Interviewer: The target is a bacterial DNA binding HTH domain-containing protein.

Target sequence: MIDTSRLVGIIYSRGLSRAKVAKKLGITPKTFYEKMKKGVFTSTEIEAMIVMLDIDAPMEIFFSQVVAQEATRGKGEK

Starting minibinder: SIEKALANIDKLSKKELKRLEKELEREAKKVSHKMSPALRKMSPSLLAALRKSVNDPNAPIEVIRNIGRATAKFLLSAAARN

A model of the two together, with the target as the first chain:
Amino acid sequence: MIDTSRLVGIIYSRGLSRAKVAKKLGITPKTFYEKMKKGVFTSTEIEAMIVMLDIDAPMEIFFSQVVAQEATRGKGEK
Amino acid sequence: SIEKALANIDKLSKKELKRLEKELEREAKKVSHKMSPALRKMSPSLLAALRKSVNDPNAPIEVIRNIGRATAKFLLSAAARN
């Protein structure tokens, strides 16, 4: 459950490509695309991307549905 | 076990998801020293989201399952790092 648009935007803003990121993670570009589509990366992959892309808000990117769902549900919270 | 619960997560009741949340909190404590500082910050956020969802009487069960799945997969991948 990732924010694909933000992740792709960050990749391009750092002068990289999805293929270059996949290579740095040690996976194929096809596998990287599939993981983005399913929204599931391992903790090792997330850690590597945070470092290589200098990600400031990794929860909003890699667990965006969790953040969005909590925000929606949190409006009823004390 | 967490692996068994994850495999059957689409079948878990809200009570079972509450129990899974407690198991995931315990697992996170066991593996926290294996995590980098960046990952250690993410673990509490996922657990807090799950805790809020299982205790929210208005949360759709699919929301709870989605958060539980994300949290379990994250922690199991961290635990697999030796």

Designer: All structures and binding outcomes here are computed, not measured.

Interviewer: The first step is Val63Leu, in the binder's helix 4. Would it be expected to mature affinity?

Designer: The starting design has no reliable placement on the target, so Val63's contacts are unknown. Predicted affinity stays flat, and the placement remains uncertain. The start stays the running best.

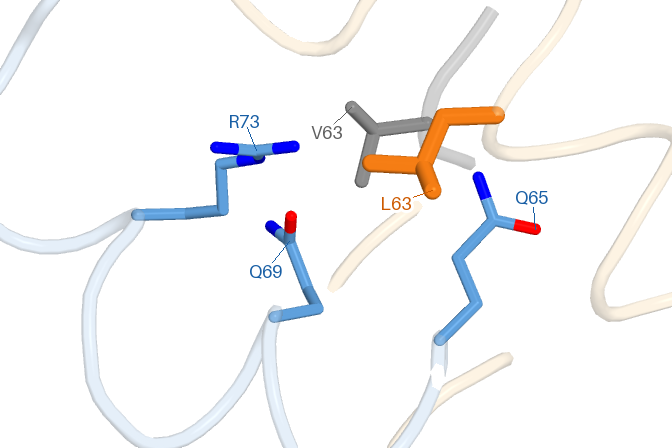
Binder Val63Leu, with the old side chain gray, the new one orange, and target Gln65, Gln69 and Arg73 blue. In every panel, a dashed line is a polar contact in that particular model; the text follows the consensus of the predictions, so the two can differ.

Interviewer: My colleague thinks Leu39Met, in binder helix 3, binds more poorly than the running best. Is that so?

Designer: Yes, the prediction agrees, so Leu39 stays. Neither version docks convincingly, leaving no contacts to explain why.

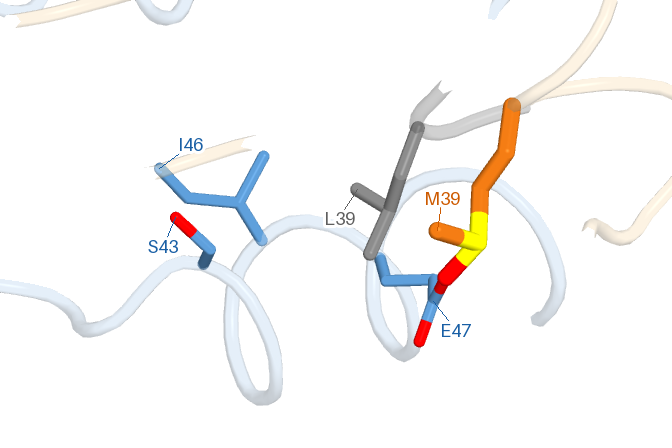
Binder Leu39Met with target Ser43, Ile46 and Glu47.

Interviewer: Do Pro44Ala and Lys52Arg together, both in binder helix 3 with contacts unknown, reduce binding?

Designer: No, they greatly increase predicted binding, and both enter the running best. The binder now has a defined placement, with Arg52 forming a salt bridge to target Glu70. Ala44 makes no lasting contact, though replacing proline may steady the helix. Neither mutation can be credited alone.

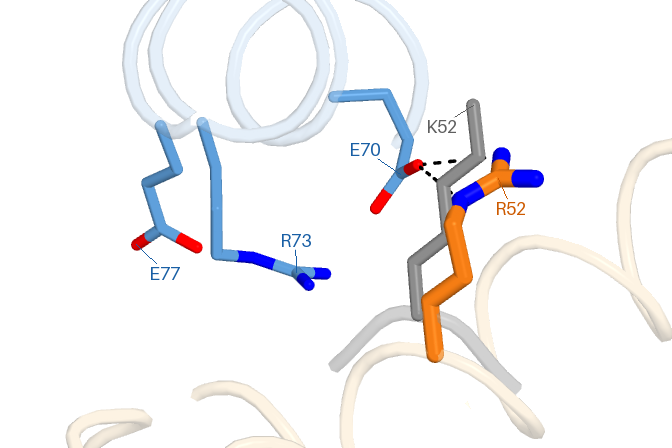
Binder Lys52Arg with target Glu70, Arg73 and Glu77.

Interviewer: Binder Lys73, in helix 4, grazes target Val40. True or false: Lys73Arg would outperform the running best.

Designer: True, it is predicted to, and it is carried forward. The arginine rests against Val40, perhaps because its broad guanidinium group offers that loop more surface. Elsewhere, binder Arg52 gains contact with the target's own Arg73.

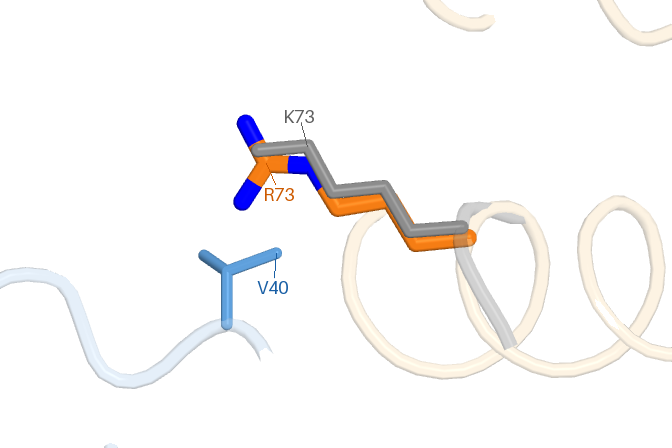
Binder Lys73Arg with target Val40.

Interviewer: Binder Ser32, in helix 2, has no persistent contact with the target. Would Ser32Ala count as affinity-maturing?

Designer: No, modelled affinity stays level, and Ser32 remains. Alanine doesn't engage the target either, which probably explains the tie.

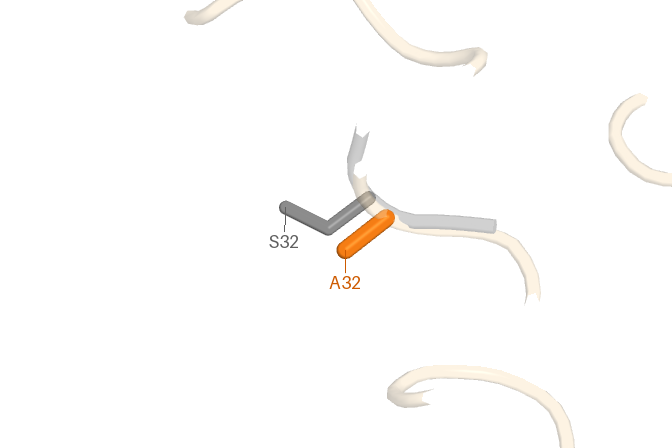
Binder Ser32Ala, with no target residue near enough to draw.

Interviewer: Binder Met42, in helix 3, nestles among target Ile46, Pro58, Met59, Phe62 and Phe63, while binder Asn66, in helix 4, brushes target Gln65 and Gln69. Is my colleague right to expect poorer binding from Met42Tyr with Asn66Arg?

Designer: Yes, predicted binding is far poorer, and both are dropped. The binder loses its defined placement. A rigid, bulky tyrosine may not fit the hydrophobic patch that flexible methionine does, but the arginine could also be responsible.

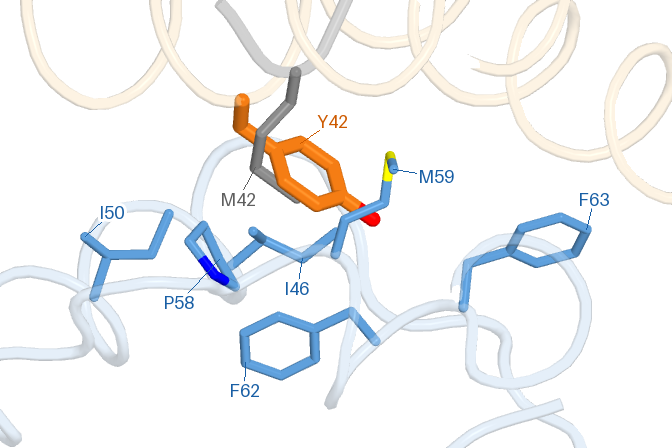
Binder Met42Tyr with target Ile46, Ile50, Pro58, Met59, Phe62 and Phe63.

Interviewer: Binder Ala78, in helix 4, hydrogen-bonds through its backbone to target Ser43. Does Ala78Val reduce binding?

Designer: No, it increases computed binding and joins the running best. The backbone bond persists, while binder Leu39 loses contact with target Ser43, and binder Phe74 with target Ile46. These contacts don't explain the gain.

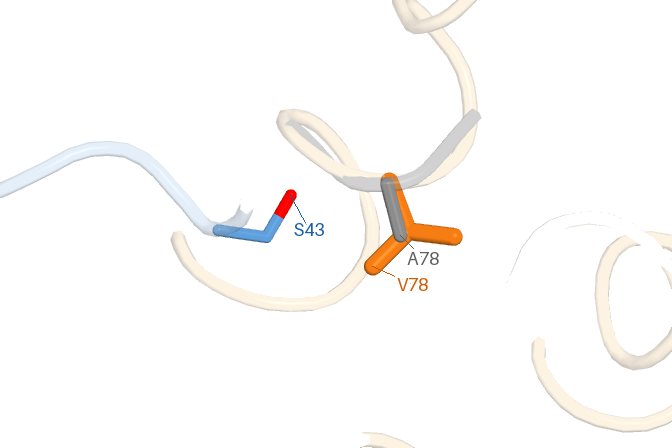
Binder Ala78Val with target Ser43.

Interviewer: Binder Val63 now lies against target Gln69. True or false: Val63His would beat the running best.

Designer: False, the two are predicted to tie, so valine stays. Histidine meets the same glutamine, and its ring apparently adds nothing.

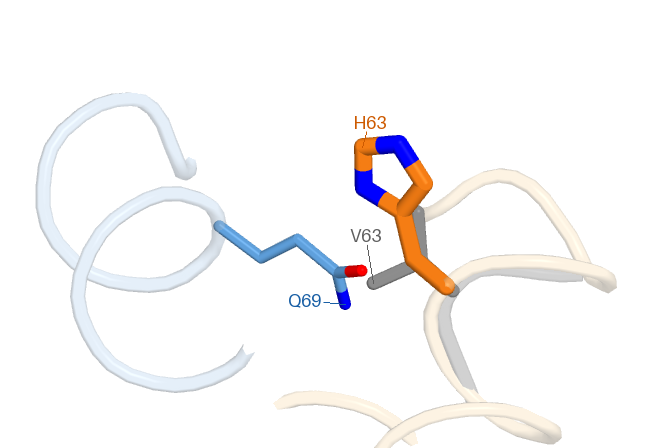
Binder Val63His with target Gln69.

Interviewer: Binder Leu46, in helix 3, sits against target Met59, Phe63 and Val66. Binder Ser77, in helix 4, touches target Thr42 and hydrogen-bonds with target Ser43. Would Leu46Arg with Ser77Arg mature affinity?

Designer: No, the pair severely erodes predicted affinity and is discarded. No reliable docking remains. One arginine may bury a charge and the other may disrupt close hydrogen bonding, but this step cannot separate them.

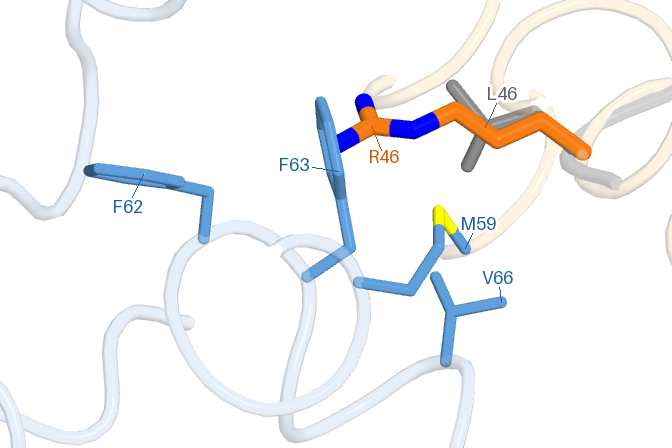
Binder Leu46Arg, overlaid on the earlier design's pose, with target Met59, Phe62, Phe63 and Val66.

Interviewer: Back at binder Val63, beside target Gln69, my colleague expects Val63Gln to bind more poorly. What is your opinion?

Designer: Predicted binding is comparable, and the running best stands. The new glutamine leans on Gln69 without gaining a hydrogen bond, so its polarity seems to go unused.

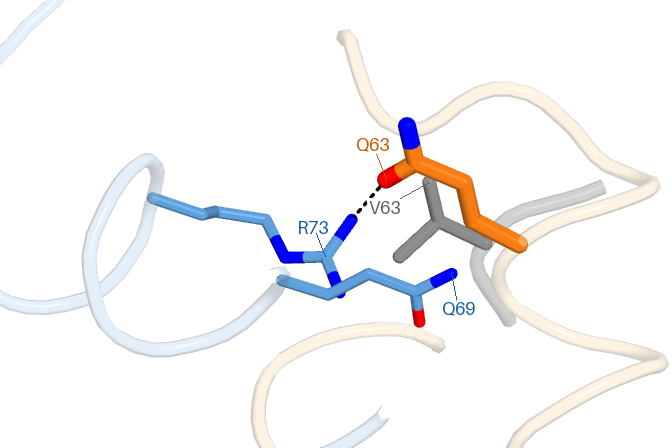
Binder Val63Gln with target Gln69 and Arg73.

Interviewer: Does Val63Ile, at that same contact, reduce binding?

Designer: No, modelled binding holds, and valine is retained. Isoleucine also touches target Gln69, suggesting that this contact accepts varied shapes and polarities.

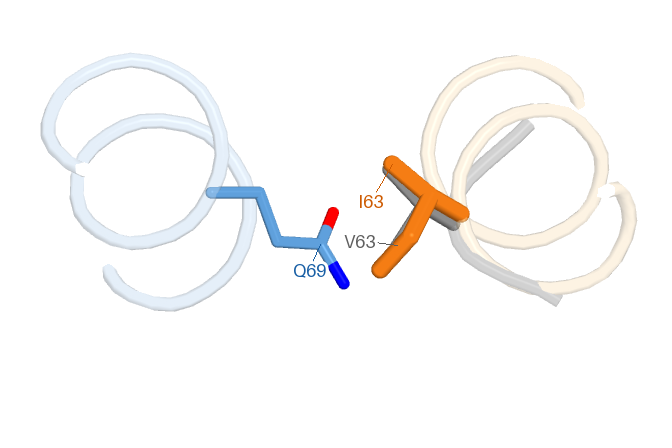
Binder Val63Ile with target Gln69.

Interviewer: Binder Arg65, in helix 4, has no consistent partner on the target. True or false: Arg65Gln would outperform the running best.

Designer: False, the prediction is a tie, and Arg65 stays. Glutamine finds no partner either, so the charge here appears dispensable.

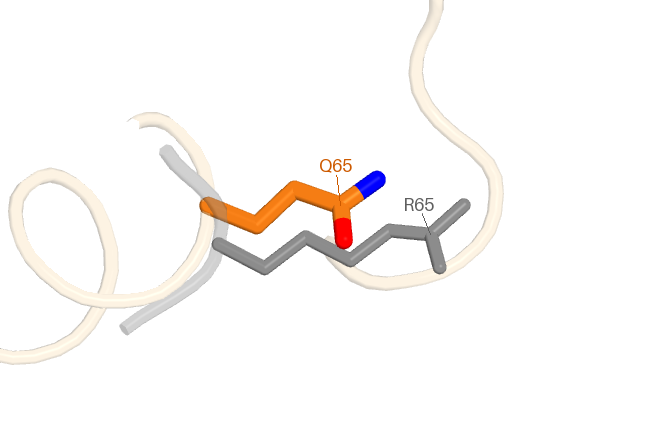
Binder Arg65Gln, with no target residue near enough to draw.

Interviewer: Would Leu46Arg alone, replacing the binder leucine that meets target Met59, Phe63 and Val66, be affinity-maturing?

Designer: No, computed affinity falls sharply, and leucine stays. The binder has no dependable placement, probably because a charged group suits this hydrophobic surface badly. This mutation is enough to account for the earlier pair's loss, leaving the effect of Ser77Arg unknown.

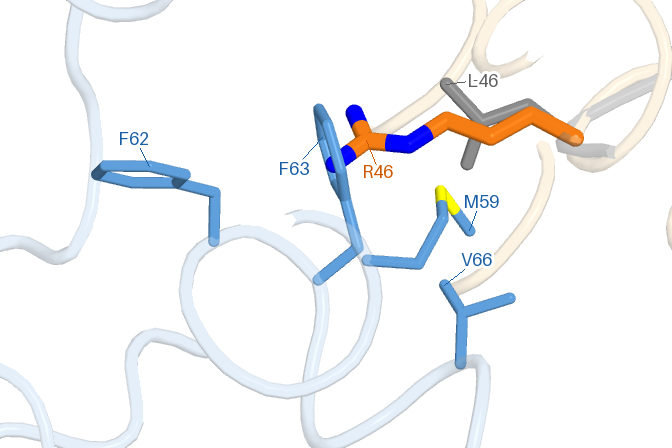
Binder Leu46Arg alone, overlaid on the earlier design's pose, with target Met59, Phe62, Phe63 and Val66.

Interviewer: Is it true, as my colleague thinks, that Leu46Gly, on the same patch, binds more poorly?

Designer: Yes, far more poorly in the prediction, so it is set aside. Glycine only skims target Phe63, and binder Met42 loses contact with target Pro58. Removing the side chain likely leaves a gap and may loosen the helix. Together with the arginine result, this suggests a need for nonpolar bulk.

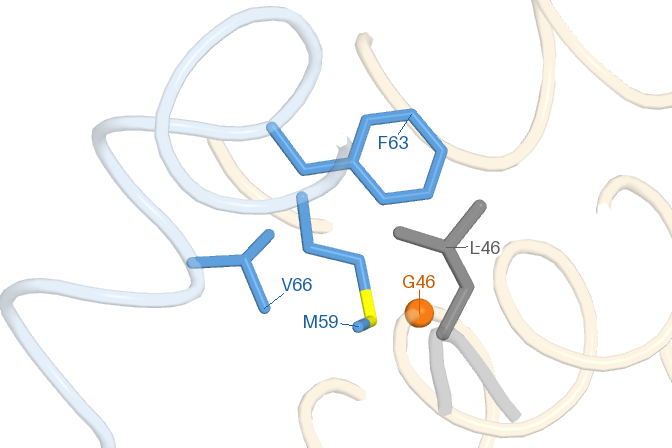
Binder Leu46Gly with target Met59, Phe63 and Val66.

Interviewer: In the running best, binder Asn66 hydrogen-bonds to target Gln69. Does Asn66Glu reduce binding?

Designer: No, binding is expected to hold, and Asn66 remains. Glutamate trades the hydrogen bond for contact with target Gln65, possibly an even exchange.

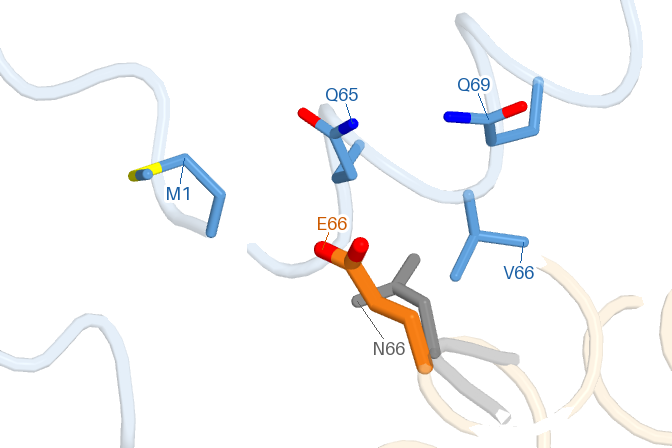
Binder Asn66Glu with target Met1, Gln65, Val66 and Gln69.

Interviewer: True or false: Asn66His, replacing that same hydrogen-bonding asparagine, would outperform the running best.

Designer: False, they tie in predicted binding, so nothing changes. Histidine also settles against target Gln65, suggesting again that the bond to target Gln69 is replaceable.

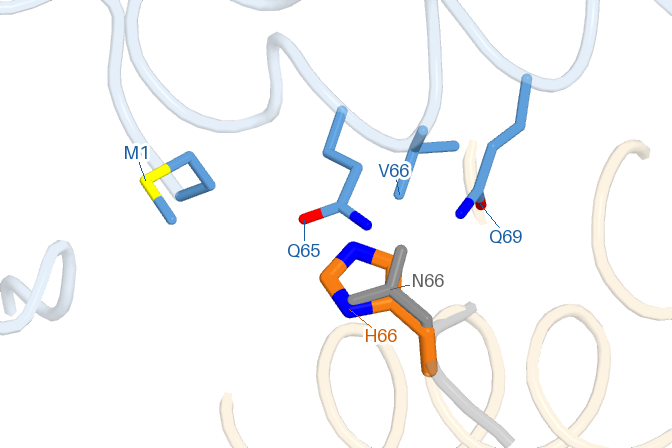
Binder Asn66His with target Met1, Gln65, Val66 and Gln69.

Interviewer: Binder Ala49, in helix 3, rests on target Glu70. Would Ala49Glu mature affinity?

Designer: No, it greatly erodes predicted affinity, and alanine stays. Glutamate touches target Val66 and Glu70 and forms a salt bridge with target Arg73, but its negative charge lies close to that of Glu70. The repulsion probably outweighs the new bridge.

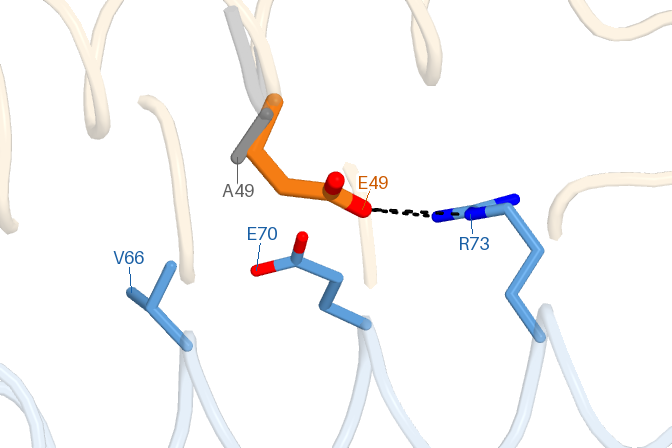
Binder Ala49Glu with target Val66, Glu70 and Arg73.

Interviewer: Which design ranks best overall?

Designer: The one carrying Pro44Ala, Lys52Arg, Lys73Arg and Ala78Val. It is predicted to bind far better than the start, with a confidently modelled interface.

Its sequence: SIEKALANIDKLSKKELKRLEKELEREAKKVSHKMSPALRKMSASLLAALRRSVNDPNAPIEVIRNIGRATARFLLSVAARN

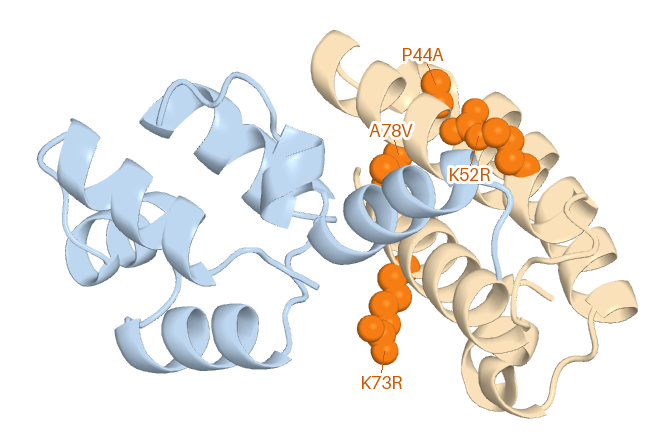
The final complex, with the target pale blue, the binder pale orange, and side chains that differ from the start as orange spheres.

Interviewer: What does this target want from a binder?

Designer: The predictions favor an interface built on binder helices 3 and 4, with nonpolar side chains over the patch around target Met59, Phe63 and Val66. Binder Leu46 has the clearest support, and Met42, Ile67, Ala70 and Phe74 share that surface.

Around it, they favor binder leucine over methionine at 39, a small, neutral alanine at 49, arginine at 73 and valine at 78. Binder Ala44 and Arg52 are favored as a pair, with the arginine bridging to target Glu70. Binder Ser77 hydrogen-bonds to target Ser43, and binder Ser36 and Arg81 make polar contacts with target Glu47, though no step isolates their contributions. Binder positions 32, 63, 65 and 66 tolerate the single mutations tried, without gain.

The predictions disfavor a charge or a missing side chain at binder position 46, an acid at binder position 49 facing target Glu70, and the combination of Met42Tyr with Asn66Arg.